An arginine, its long, positively charged side chain rising from a strand, is the landmark of this site on the WH1 domain of human Homer protein homolog 1. The binder is an antibody Fv.

Target sequence: MGEQPIFSTRAHVFQIDPNTKKNWVPTSKHAVTVSYFYDSTRNVYRIISLDGSKAIINSTITPNMTFTKTSQKFGQWADSRANTVYGLGFSSEHHLSKFAEKFQEFKEAA

Starting Fv: VH: QITLKESGPTLVKPTQTLTLTCTVSGFSLNDYNVHWIRQPPGKALEWLGVIVNEDLYIYNAAFMSRLTITKDNSKNQVVLTMNNMDPVDTATYYCARVSRYRLYFEYWGQGTLVTVSS VL: DIQMTQSPSSLSASVGDRVTITCKASQDIGKYLAWYQQKPGKAPKLLIYDGNTLHTGVPDRFSGSGYGTDFTFTISSLQPEDIATYFCQQELSPLGTFGQGTKLEIK

All structures and outcomes here come from computational prediction, with no laboratory measurement behind them. Numbering is sequential along each chain. Antibody residues are marked heavy-chain or light-chain, and unmarked residues are the target's. Each mutant is built on and compared with the reference, the best design so far.

What follows from heavy-chain p.Asn33Leu and p.Tyr57Lys? The asparagine hydrogen-bonds to the Gly52 backbone, while the tyrosine rests against Met1 and Gly2 and pairs backbones with Glu3.

Prediction: The mutant is predicted to bind slightly more tightly and becomes the reference. Leucine lies against Ser53, lysine keeps the Glu3 pairing, and new backbone bonds join heavy-chain Asp31 to Ser53 and heavy-chain Arg100 to Gly52. This target loop may sit better, though neither edit is isolated.

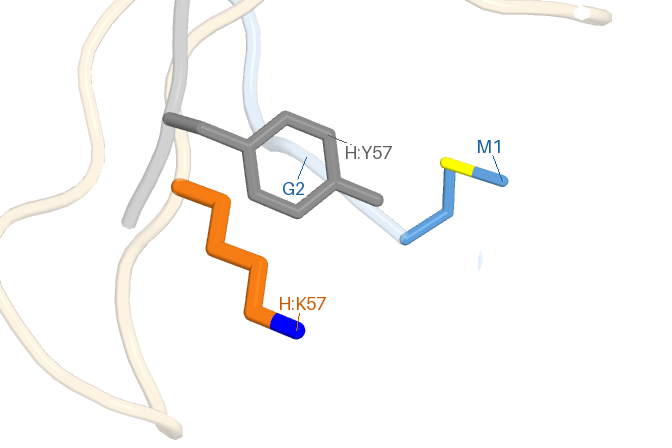
Heavy-chain p.Tyr57Lys near Met1 and Gly2, with the old side chain gray, the new one orange and target residues blue. The close-ups each come from a single predicted structure, whose polar contacts are dashed; the text follows the consensus of the predictions, so the two can differ.

How do heavy-chain p.Leu33Ser and p.Tyr101Gln fare? The leucine touches Ser53; the tyrosine contacts His30 and Asp51 and bonds through its backbone to Arg10.

Prediction: Predicted affinity is about the same, so the reference stays. Serine bonds to the Gly52 backbone, while glutamine meets Val32 and hydrogen-bonds to Asp51. These polar contacts may offset those lost.

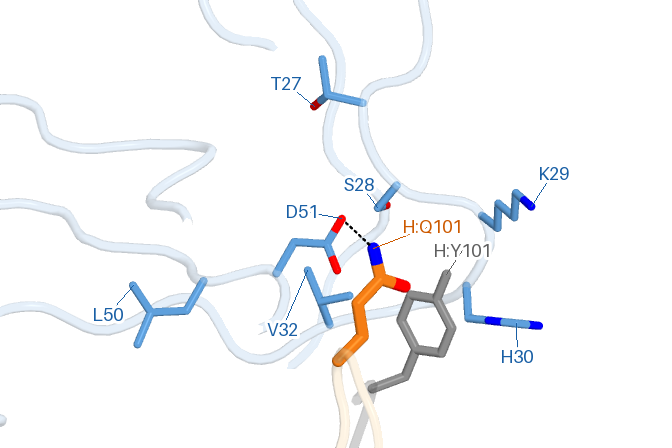
Heavy-chain p.Tyr101Gln with His30, Val32 and Asp51.

What about heavy-chain p.Asp31Gln and p.Ile58Arg? The aspartate pairs backbones with Ser53, and the isoleucine leans on Phe37.

Prediction: The pair is predicted to be severely damaging and is dropped. The antibody cannot be placed reliably, leaving no contacts to interpret. A charge forced against hydrophobic Phe37 is one plausible cause.

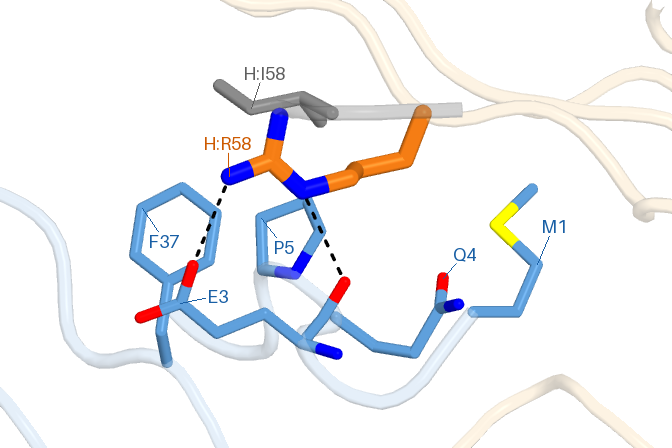
Heavy-chain p.Ile58Arg with Pro5 and Phe37.

What does heavy-chain p.Arg100Thr do? The arginine lies against Asp51, forms a salt bridge with it and pairs backbones with Gly52.

Prediction: The edit is predicted to be tolerated, without displacing the reference. Threonine keeps the backbone bond and nestles against Gly52. The salt bridge appears dispensable, perhaps because the new packing compensates.

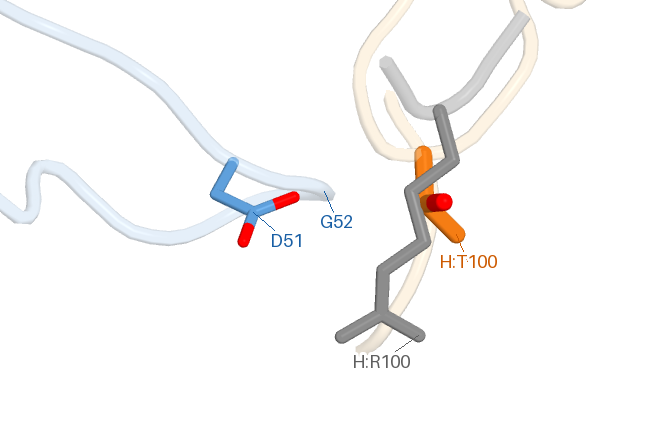
Heavy-chain p.Arg100Thr beside Asp51 and Gly52.

What comes of heavy-chain p.Tyr32Lys with light-chain p.Tyr32Trp? The first tyrosine grazes Ser53, and the second rests on Arg10.

Prediction: Predicted affinity hardly moves, and neither edit is kept. Lysine finds no lasting partner, while tryptophan still covers Arg10, suggesting that either aromatic ring can serve there.

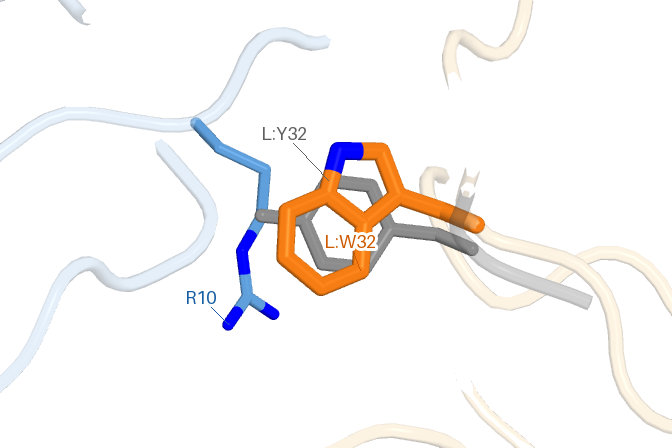
Light-chain p.Tyr32Trp beside Arg10.

How does heavy-chain p.Leu103Asn combine with light-chain p.Gly30Met? The leucine contacts Thr33, whereas the glycine has no consistent contact.

Prediction: Predicted affinity increases, and both edits enter the reference. Asparagine hydrogen-bonds to Thr33, and methionine reaches across Thr9, Arg10 and His95. A polar partner for threonine and a flexible side chain covering more surface could both help.

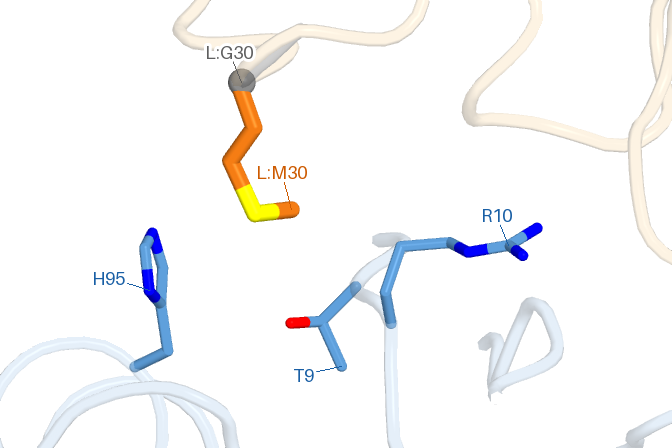
Light-chain p.Gly30Met with Thr9, Arg10 and His95.

What happens with heavy-chain p.Asp31Ser and p.Tyr101Thr? The aspartate's backbone bonds to Ser53; the tyrosine's bonds to Arg10 while its ring meets His30.

Prediction: This mutant is predicted to bind more weakly and is set aside. Both backbone bonds survive, but threonine touches Val32 instead of His30, and heavy-chain Asn103 loses its bond to Thr33. The short, branched side chain may support this loop less well.

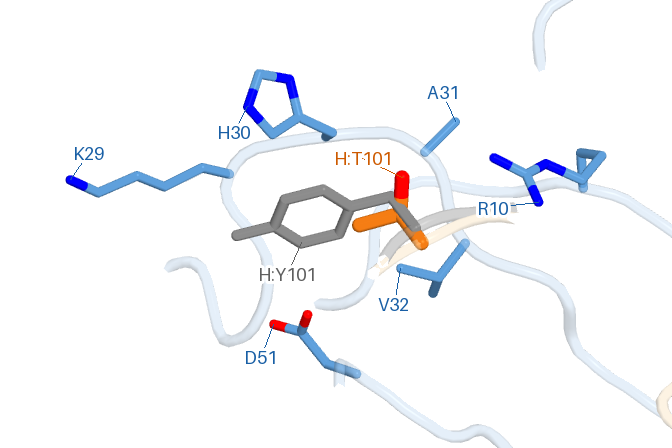
Heavy-chain p.Tyr101Thr with Arg10, His30 and Val32.

Does heavy-chain p.Asn30Thr matter? The asparagine bonds to Ser53 through its backbone.

Prediction: Predicted affinity is essentially unchanged, as is the reference. Threonine makes the same bond, presumably because a backbone contact asks little of the side chain.

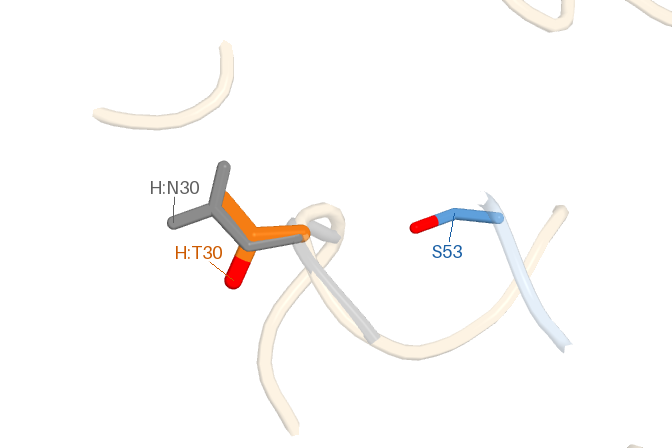
Heavy-chain p.Asn30Thr beside Ser53.

What results from heavy-chain p.Tyr101Lys and light-chain p.Met30Asn? The tyrosine engages His30 and Arg10, and the methionine spans Thr9, Arg10 and His95.

Prediction: Predicted affinity decreases sharply, so both are discarded. Lysine retains both partners and adds a bond to His30, but asparagine only brushes His95, and heavy-chain Arg100 loses its bonds to Asp51 and Gly52. Lost methionine packing and another positive charge in an arginine-rich loop may share the blame.

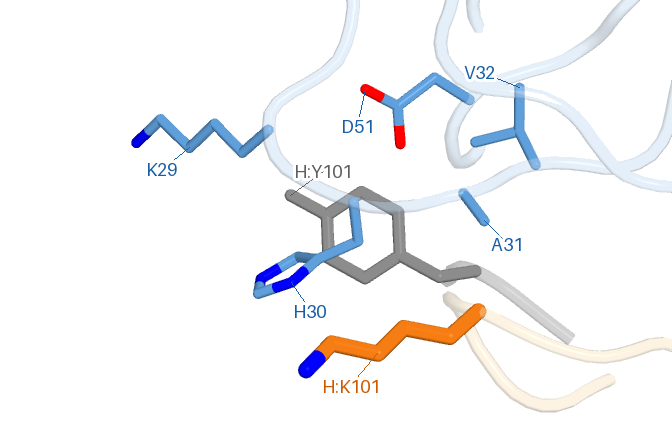
Heavy-chain p.Tyr101Lys with His30, Val32 and Asp51.

Where do heavy-chain p.Asn30Gln and light-chain p.Leu95Phe lead? The asparagine's backbone bonds to Ser53, and the leucine sits against Pro5.

Prediction: Together they are predicted to be damaging, and the reference holds. Glutamine preserves the Ser53 bond. Phenylalanine contacts Gln4 as well as Pro5, but heavy-chain Tyr59 loses its backbone bond to Gln4, so the larger ring may crowd this strand.

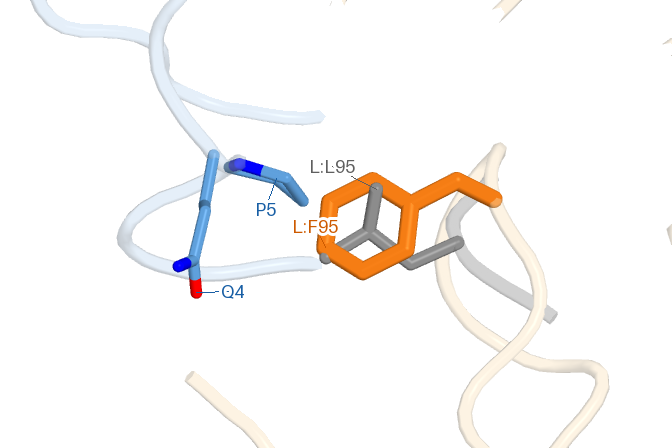
Light-chain p.Leu95Phe beside Gln4 and Pro5.

What of light-chain p.Met30Tyr and p.Ser93Asn? The methionine covers Thr9, Arg10 and His95, while the serine skims Ser8 and Thr33.

Prediction: The mutant is predicted to bind far more weakly and goes no further. Tyrosine hydrogen-bonds to Thr9 and His95, and asparagine bonds to Ser8 and touches Pro5. Yet heavy-chain bonds to Ser53, Asp51 and Arg10 disappear, suggesting that the added bulk shifts the antibody.

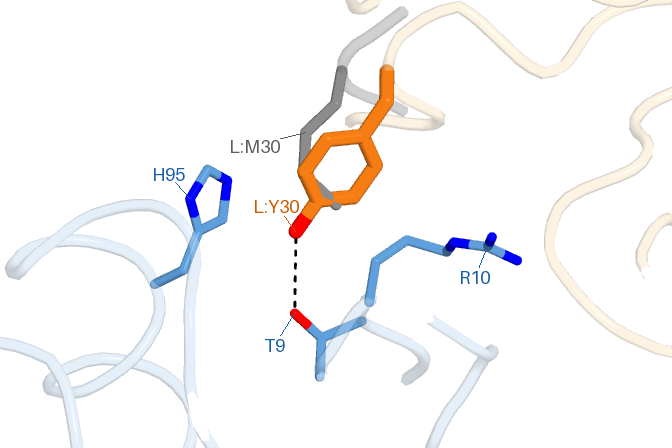
Light-chain p.Met30Tyr with Thr9, Arg10 and His95.

How does heavy-chain p.Arg102Ser fare? This arginine lies close to the target's similarly charged Arg10.

Prediction: The edit is predicted to be advantageous and joins the reference. Serine hydrogen-bonds to Arg10. As the only edit, it earns the credit, probably by replacing charge repulsion with a small, neutral acceptor.

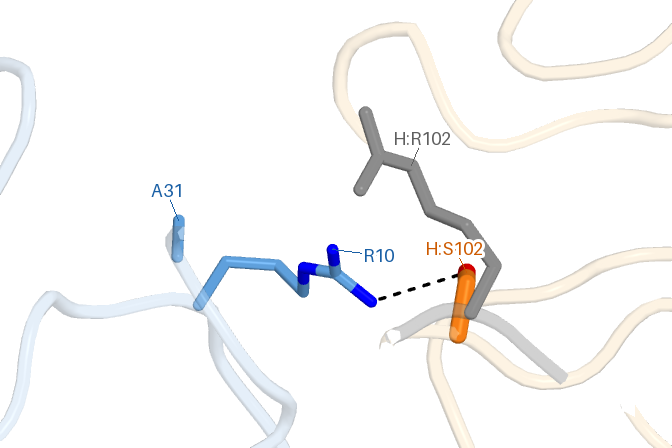
Heavy-chain p.Arg102Ser with Arg10 and Ala31.

What do heavy-chain p.Asp31Thr and light-chain p.Met30His bring? The aspartate holds Ser53 through its backbone; the methionine contacts Thr9, Arg10 and His95.

Prediction: Predicted affinity stays level, and the reference stands. Threonine retains the Ser53 bonds. Histidine lies against Thr9 and His95 and hydrogen-bonds to the latter, possibly making up for the lost Arg10 contact.

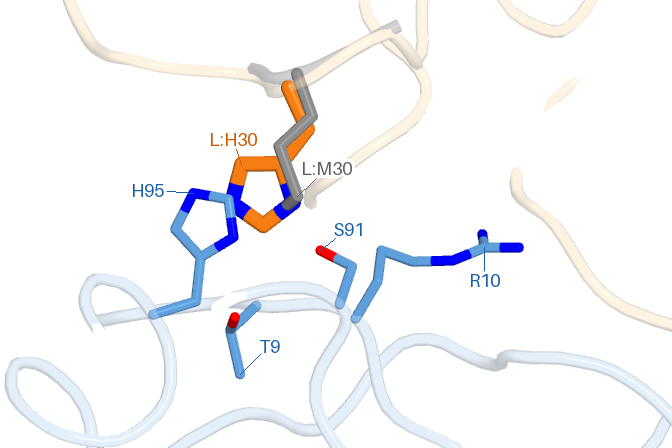
Light-chain p.Met30His with Thr9, Arg10 and His95.

What if heavy-chain p.Asn30Thr accompanies heavy-chain p.Asp31Glu? Both original residues bond to Ser53 through their backbones.

Prediction: The pair is predicted to be tolerated, with no gain to carry forward. The Ser53 bonds persist, again suggesting that the main chain does the work here.

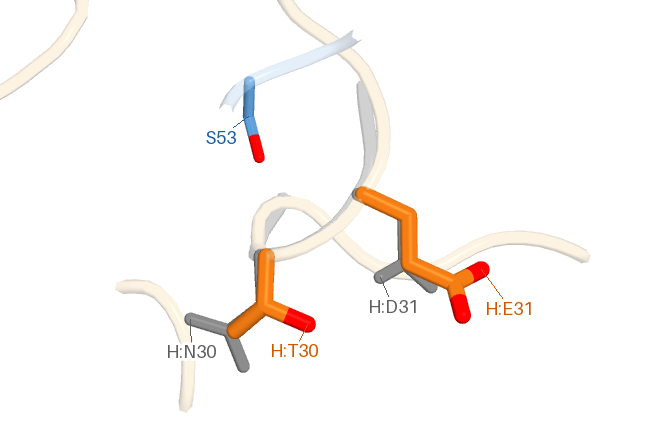
Heavy-chain p.Asp31Glu and p.Asn30Thr beside Ser53.

What is the effect of heavy-chain p.Ile58Leu and p.Tyr101Ser? The isoleucine meets Phe37; the tyrosine now covers His30, Val32 and Asp51, besides its backbone bond to Arg10.

Prediction: A large decrease in predicted affinity rules this mutant out. Leucine still meets Phe37, but serine keeps only the backbone bond, and heavy-chain Tyr59 loses its bond to Gln4. The missing ring is a likely cause, although leucine's different shape may contribute.

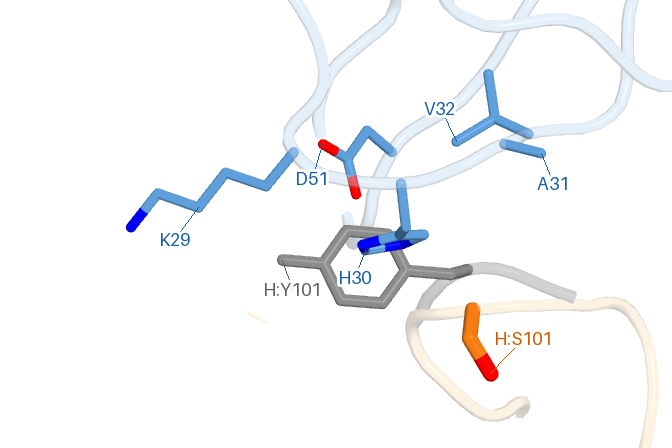
Heavy-chain p.Tyr101Ser with His30, Val32 and Asp51.

How do heavy-chain p.Tyr101His and light-chain p.Tyr32Glu behave? Both tyrosines contact Arg10, and the first also touches His30, Val32 and Asp51.

Prediction: The mutant is predicted to bind about as tightly, and is not adopted. Histidine keeps the Arg10 and His30 contacts and hydrogen-bonds to Asp51, while glutamate forms a salt bridge with Arg10. That attraction may only repay the cost of removing water from the charges.

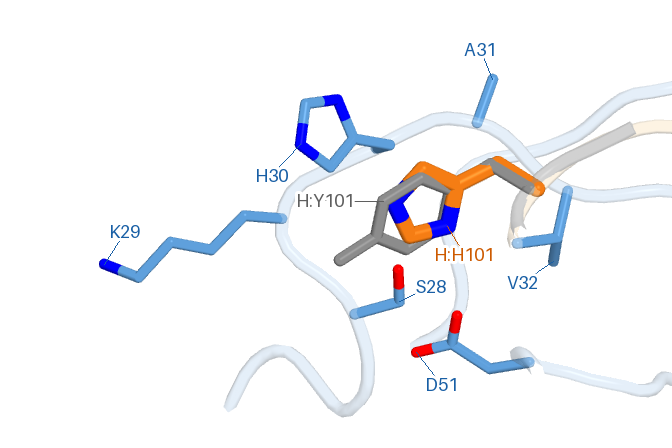
Heavy-chain p.Tyr101His with His30, Val32 and Asp51.

The best design overall carries heavy-chain p.Asn33Leu, p.Tyr57Lys, p.Arg102Ser and p.Leu103Asn, plus light-chain p.Gly30Met. It is predicted to bind far more tightly than the start, with a confidently modelled interface.

Final Fv: VH: QITLKESGPTLVKPTQTLTLTCTVSGFSLNDYLVHWIRQPPGKALEWLGVIVNEDLKIYNAAFMSRLTITKDNSKNQVVLTMNNMDPVDTATYYCARVSRYSNYFEYWGQGTLVTVSS VL: DIQMTQSPSSLSASVGDRVTITCKASQDIMKYLAWYQQKPGKAPKLLIYDGNTLHTGVPDRFSGSGYGTDFTFTISSLQPEDIATYFCQQELSPLGTFGQGTKLEIK

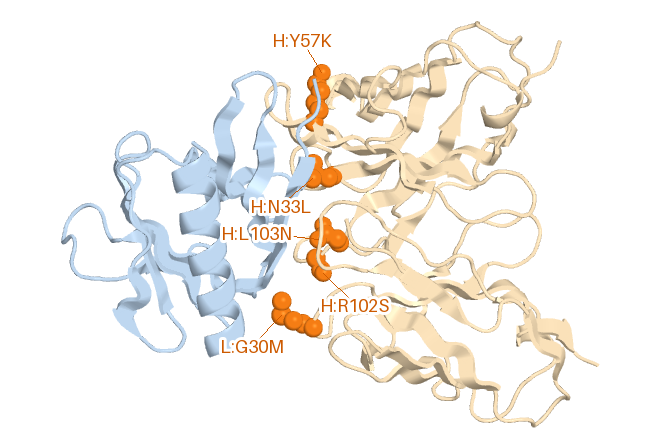
The whole final complex, with the target pale blue, the binder pale orange and side chains that differ from the start as orange spheres.

What does this target want from a binder? Around Arg10, the predictions favor a small, neutral hydrogen-bond partner at heavy-chain 102, while light-chain 32 accepts an aromatic ring or glutamate. At light-chain 30 they favor methionine or histidine lying against Thr9 and His95, together with asparagine at heavy-chain 103 for Thr33. Heavy-chain 101 appears suited to tyrosine, or to glutamine or histidine reaching Asp51, though every replacement there comes with a second edit.

Elsewhere, the favored designs keep aliphatic side chains at heavy-chain 58 against Phe37 and light-chain 95 against Pro5. They hold Gly52 and Ser53 through the backbones of heavy-chain 30, 31 and 100, where side chains have some freedom. The clearest thing to avoid is positive charge facing Arg10. On the weaker evidence of paired edits, the predictions also disfavor serine, threonine or lysine at heavy-chain 101, arginine against Phe37, asparagine or tyrosine at light-chain 30, and added bulk at light-chain 93 or 95.